Fitting a nanobody to a Saccharophagus degradans protein

The target is a TIGR02444 family protein from Saccharophagus degradans, possibly a single domain of it: MSEVAGSGLWQKSLWESVLDSYSKPTVEQLSLAWQDQYGANVTLMLWCVWLQRENICLSKDVLQDVVATIKEVEDATLWPLRRARAALYDLSVITRVQQQLVKKQVLAAELSIEKILVHKLQDVTQKYIEVMRDVEAPLQLEDYLQSLAMPNAAMCAQEYLALAE

The starting binder is a nanobody, numbered sequentially along its chain: EVQLLESGGGLVQPGGSLRLSCAASGRTPKGLGMAWFRQAPGKERELVSEIRPSGSTNYADSVKGRFTISRDNSKNTLYLQMNSLKPEDTAVYYCNAQFWSYFLDTEYWGQGTLVTVSS

The site is mostly helical. It includes the target's nonpolar Val18, Tyr22, Tyr89 and Leu111, alongside its charged Glu28, Arg82, Arg85, Asp90 and Arg96. All structures here are computed, and every change in binding is a prediction rather than a measurement. Each round alters the working design, the best so far, which begins as the starting nanobody.

What follows from changing leucine 32 to isoleucine, alanine 35 to serine and serine 101 to alanine? In CDR1, Leu32 rests on target Tyr89 and Ala35 grazes target Arg96, while Ser101 in CDR3 hydrogen-bonds to target Glu28 and Arg85. Predicted affinity is lower, and no reliable pose emerges. Losing the serine hydroxyl may matter, but the three replacements cannot be separated.

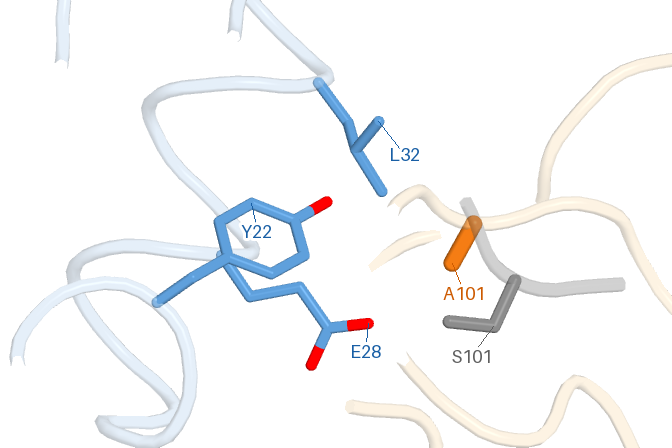
Serine 101 to alanine near target Tyr22, Glu28 and Leu32, with the old side chain gray, the new one orange and the target blue. Each close-up shows one of several predicted models, with close polar atoms joined by dashes; some don't hold up in repeat predictions, and the text doesn't count them.

How does the design fare with tyrosine 102 to leucine and glutamate 107 to histidine, both in CDR3? Tyr102 lies against target Tyr22, Gln35 and Val42 and hydrogen-bonds to Arg82 and Glu114; Glu107 forms a salt bridge with target Arg96. The pair is predicted to weaken binding, leaving the pose uncertain. Leucine offers no side-chain hydrogen bonds and histidine no negative charge, so either could be responsible.

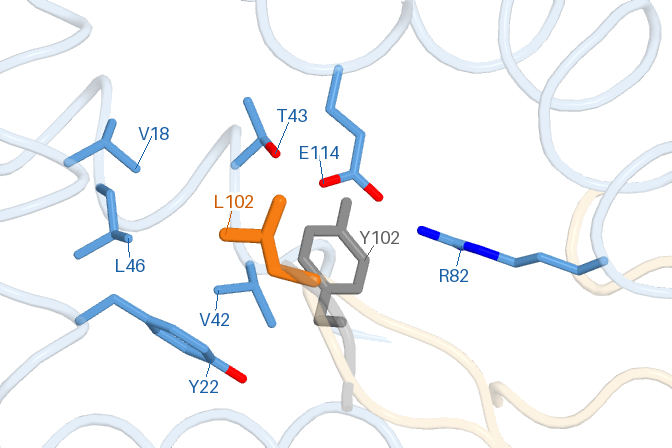
Tyrosine 102 to leucine among target Tyr22, Val42, Arg82 and Glu114.

What about glutamate 50 to glutamine, phenylalanine 99 to tyrosine and tyrosine 102 to asparagine? Glu50 in CDR2 pairs with target Arg96, Phe99 in CDR3 brushes target Tyr89, and Tyr102 has the contacts just described. Predicted binding is stronger, and this becomes the working design. Gln50 gives up the salt bridge, but Tyr99 hydrogen-bonds to target Glu28 and Asn102 to target Gln35. These new bonds may outweigh the losses, and position 102 evidently can do without a ring.

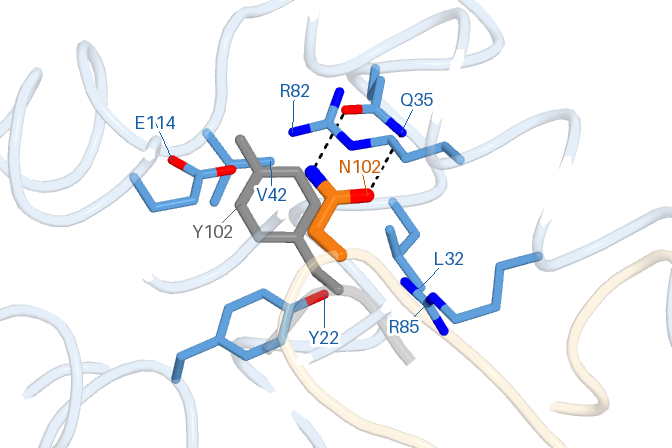
Tyrosine 102 to asparagine near target Tyr22, Gln35 and Arg82.

Where do phenylalanine 103 to asparagine and aspartate 105 to tyrosine lead? In CDR3, Phe103 nestles among target Val18, Tyr22, Val42, Leu111 and Glu114, while Asp105 forms a salt bridge with target Arg85 and a hydrogen bond with Tyr89. Predicted affinity is much lower, with no dependable pose. A small amide probably suits that largely nonpolar pocket poorly, and removing the aspartate's charge may add to the cost.

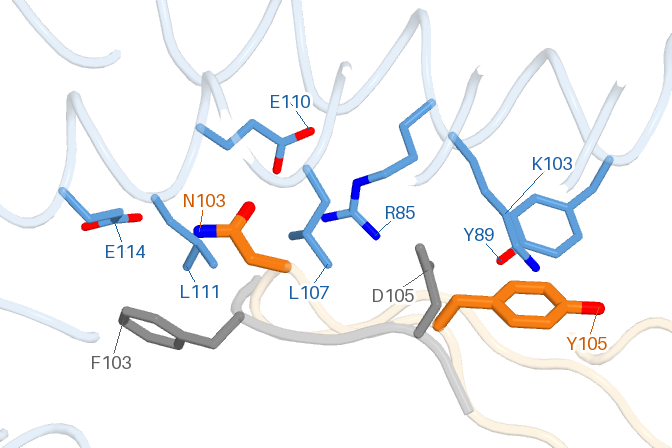
Phenylalanine 103 to asparagine and aspartate 105 to tyrosine, overlaid on the earlier pose, near target Arg85, Tyr89 and Leu111.

Suppose we change tryptophan 100 to isoleucine, asparagine 102 to tyrosine and phenylalanine 103 to serine: what then? Trp100 in CDR3 leans on target Ala86 and Tyr89, Asn102 bonds to target Gln35, and Phe103 occupies its pocket. This is expected to reduce affinity sharply, and the model cannot place the binder confidently. As in the previous round, a small polar residue replaces Phe103, making that the common suspect.

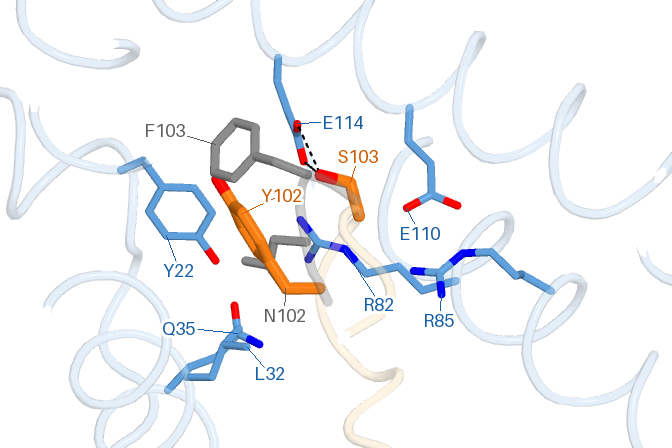
Asparagine 102 to tyrosine and phenylalanine 103 to serine near target Tyr22, Gln35 and Glu114.

What comes of glycine 31 to isoleucine, glycine 33 to serine and tryptophan 100 to phenylalanine? Neither CDR1 glycine holds a steady contact, and Trp100 touches target Ala86 and Tyr89. Predicted binding is improved, so all three are carried forward. Phe100 lies against target Arg82, Arg85 and Ala86, and Gln50 gains a hydrogen bond to target Arg96. Ile31 makes no lasting contact and Ser33 only light ones. The smaller ring may fit better, or replacing flexible glycines may steady CDR1.

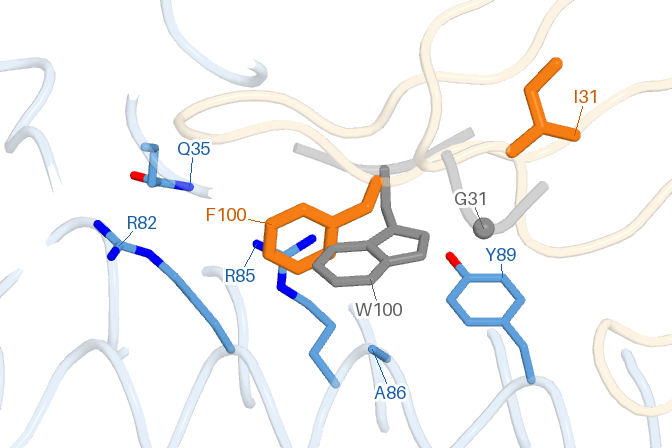
Tryptophan 100 to phenylalanine and glycine 31 to isoleucine, with target Arg82, Arg85, Ala86 and Tyr89.

What is the effect of threonine 28 to serine, lysine 30 to glycine and phenylalanine 103 to tyrosine? In CDR1, Thr28 skims target Gln29 and Lys30 pairs with target Asp36; Phe103 now also reaches target Trp15 and Leu19. Predicted binding is essentially unchanged, and the working design stays. Tyr103 keeps most of the packing and hydrogen-bonds to target Thr43, while both CDR1 contacts disappear. Gains and losses may cancel, but the pocket appears to accept either ring.

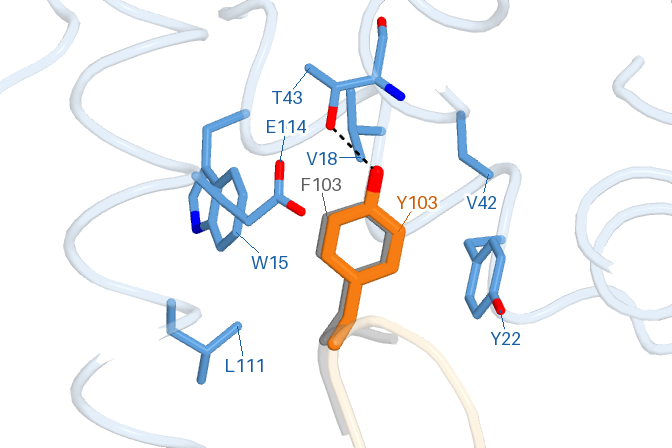
Phenylalanine 103 to tyrosine among target Trp15, Val18, Tyr22, Thr43 and Leu111.

How do threonine 28 to isoleucine, asparagine 96 to proline and serine 101 to threonine play out? Thr28 is barely in contact, Asn96 at the base of CDR3 hydrogen-bonds to target Arg96, and Ser101 bonds to target Tyr22, Glu28 and Arg85. Predicted binding is far weaker. Thr101 preserves all three bonds, whereas Ile28 and Pro96 have no steady contacts, and Gln50 also lets go of target Arg96. Proline is the likeliest cause, since it removes a hydrogen bond and may distort the backbone supporting the loop.

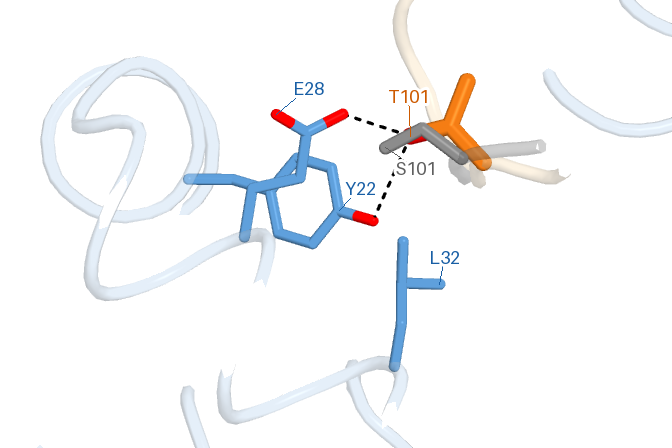
Serine 101 to threonine beside target Tyr22, Glu28 and Leu32.

What happens with proline 53 to asparagine, phenylalanine 100 to aspartate and leucine 104 to methionine? Pro53 in CDR2 sits on target Tyr89 and Asp90, Phe100 on target Arg82, Arg85 and Ala86, and Leu104 in CDR3 grazes target Leu107. Predicted binding is reduced. Yet Asp100 forms a salt bridge with target Arg85, Asn53 makes a backbone hydrogen bond to Asp90, and Met104 reaches Tyr22. These gains probably fail to repay the packing lost at positions 53 and 100.

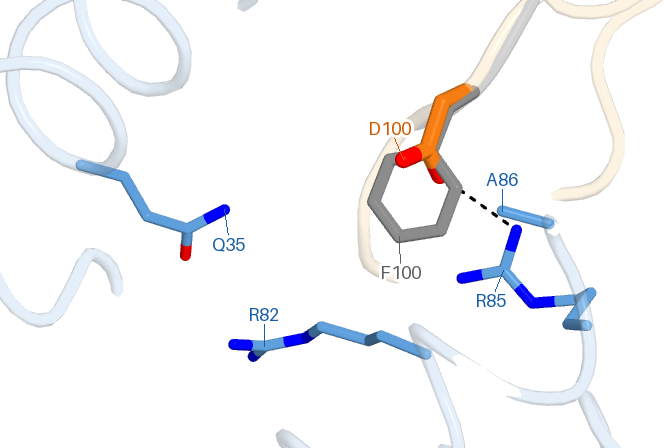
Phenylalanine 100 to aspartate near target Arg82, Arg85 and Ala86.

And glutamine 50 to tyrosine with phenylalanine 100 to glutamate? Gln50 hydrogen-bonds to target Arg96, and Phe100 lies against the target's Arg82 and Arg85. Predicted affinity is lower. Both new side chains make only glancing contact, and Glu107 loses its salt bridge to target Arg96. Together with the previous round, this suggests the arginines near position 100 serve better as a packing surface than as charge partners, though the disturbance around target Arg96 may also count.

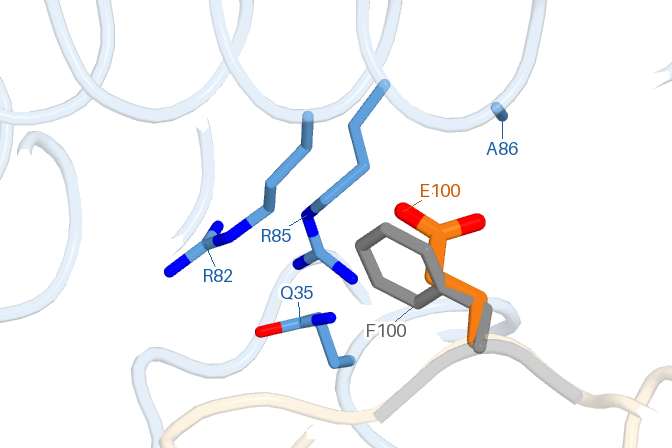
Phenylalanine 100 to glutamate near target Arg82, Arg85 and Ala86.

What do glycine 26 to serine, alanine 35 to threonine and aspartate 105 to asparagine do? Gly26 in CDR1 has no steady partner, Ala35 skims target Arg96, and Asp105 lightly touches target Lys103, Lys104 and Leu107. The set is predicted to weaken binding greatly, and no trustworthy pose results. Such faint contacts do not explain this. Losing a negative charge near lysines, or crowding position 35, are possibilities.

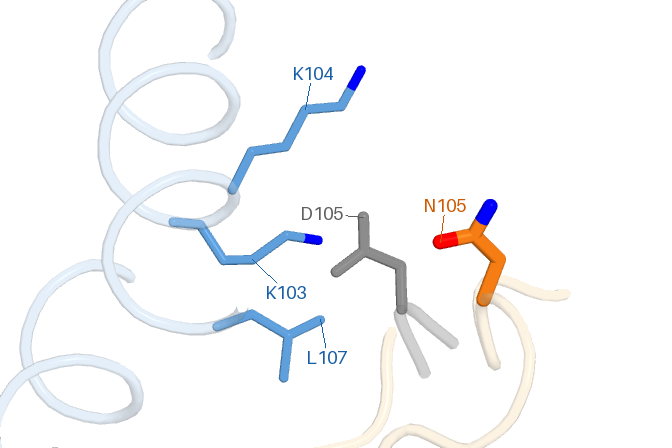
Aspartate 105 to asparagine, overlaid on the earlier pose, near target Lys103, Lys104 and Leu107.

What results from proline 29 to serine and leucine 104 to arginine? Pro29 in CDR1 makes no lasting contact, and Leu104 only brushes target Leu107. The pair is expected to enhance affinity and joins the working design. Arg104 lies against target Tyr22 and forms a salt bridge with Glu28, while Asp105 regains its bridge to target Arg85. Ser29 still has no steady partner, so the arginine, supplying both packing and charge, is the more plausible contributor.

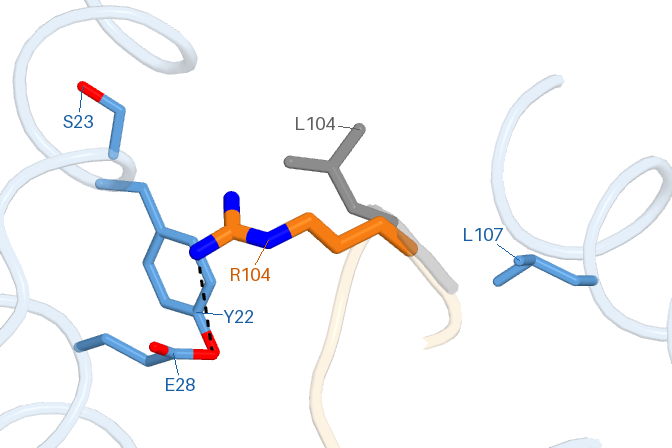
Leucine 104 to arginine with target Tyr22, Glu28 and Leu107.

How does the design respond to arginine 27 to glutamine, arginine 52 to histidine and phenylalanine 100 to tryptophan? Arg27 in CDR1 touches target Gln29, Arg52 in CDR2 rests on target Asp90 and Ser92, and Phe100 spans target Arg82, Arg85, Ala86 and Tyr89. Predicted binding is weaker. Gln27 and Trp100 keep the same partners, and His52 trades target Ser92 for a bond to the Tyr89 backbone. However, Asn102 loses a bond to target Tyr22 and Phe103 leaves Trp15, so the bulkier ring may shift its neighbors.

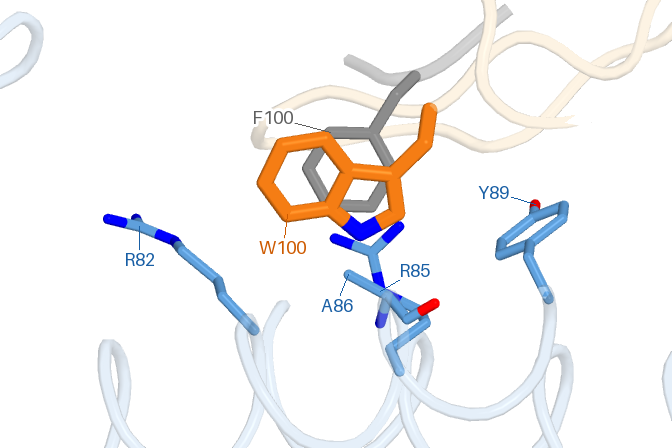
Phenylalanine 100 to tryptophan against target Arg82, Arg85, Ala86 and Tyr89.

What should we expect from arginine 27 to histidine, arginine 52 to serine and proline 53 to threonine? The arginines touch target Gln29, Asp90 and Ser92 as before, and Pro53 sits on target Tyr89 and Asp90. Predicted affinity is about the same, so the working design is kept. His27 adds contact with target Leu32, and Ser52 hydrogen-bonds to Asp90, which Thr53 hardly reaches. This edge of the interface seems able to exchange one contact for another.

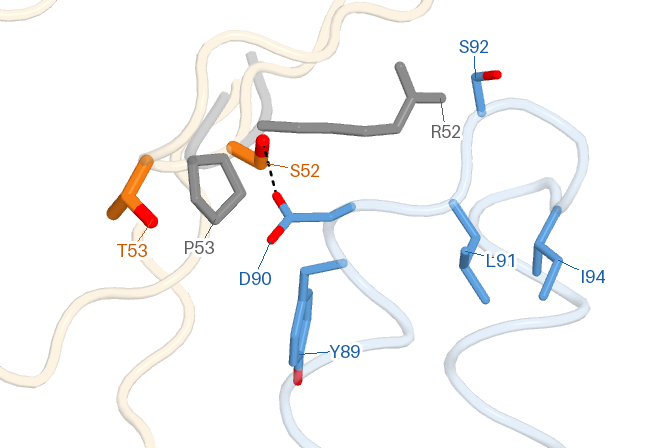
Arginine 52 to serine and proline 53 to threonine near target Tyr89, Asp90 and Ser92.

What about serine 56 to alanine and phenylalanine 103 to isoleucine? Ser56 in CDR2 grazes target Ser92, while Phe103 contacts target Trp15, Val18, Leu19, Tyr22, Leu111 and Glu114. This is expected to reduce affinity. Ala56 loses its slight contact, and Ile103 no longer reaches the first three of those residues. Being nonpolar is probably insufficient here without the reach of a ring.

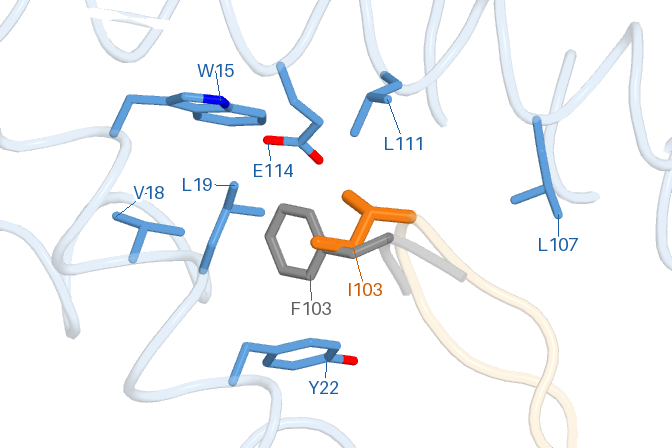
Phenylalanine 103 to isoleucine among target Trp15, Val18, Leu19, Tyr22 and Leu111.

The best design overall carries Ser29, Ile31, Ser33, Gln50, Tyr99, Phe100, Asn102 and Arg104, and has a confidently modelled interface and much stronger predicted binding than the start: EVQLLESGGGLVQPGGSLRLSCAASGRTSKILSMAWFRQAPGKERELVSQIRPSGSTNYADSVKGRFTISRDNSKNTLYLQMNSLKPEDTAVYYCNAQYFSNFRDTEYWGQGTLVTVSS

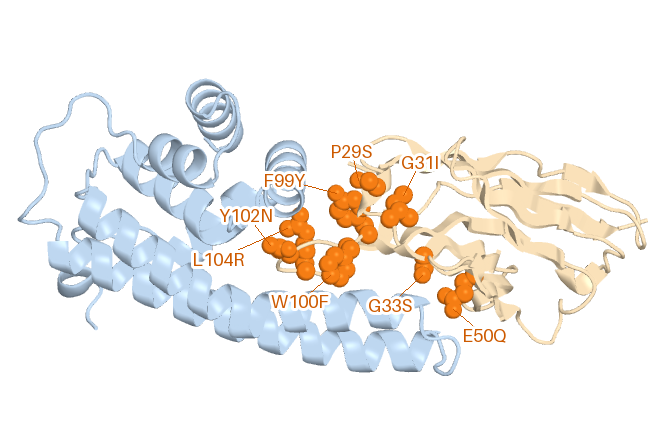
The final complex, with the target pale blue, the binder pale orange and side chains that differ from the start as orange spheres.

Because replacements came in groups, individual preferences remain inferences. The predictions favor an interface carried by CDR3, with phenylalanine or tyrosine at 103 in the pocket around target Val18, Tyr22 and Leu111, and phenylalanine at 100 against target Arg82, Arg85 and Ala86. Around these rings they favor a hydroxyl at 101 and arginine at 104 facing target Glu28, asparagine at 102 for target Gln35, and aspartate at 105 near target Arg85 and Lys103. Binder Gln50, Asn96 and Glu107 provide polar partners for target Arg96, while positions 27, 52 and 53 appear more forgiving. The predictions argue against small or nonaromatic residues at 103, acids at 100, proline at 96, removing the charge at 105 and, more tentatively, enlarging Ala35.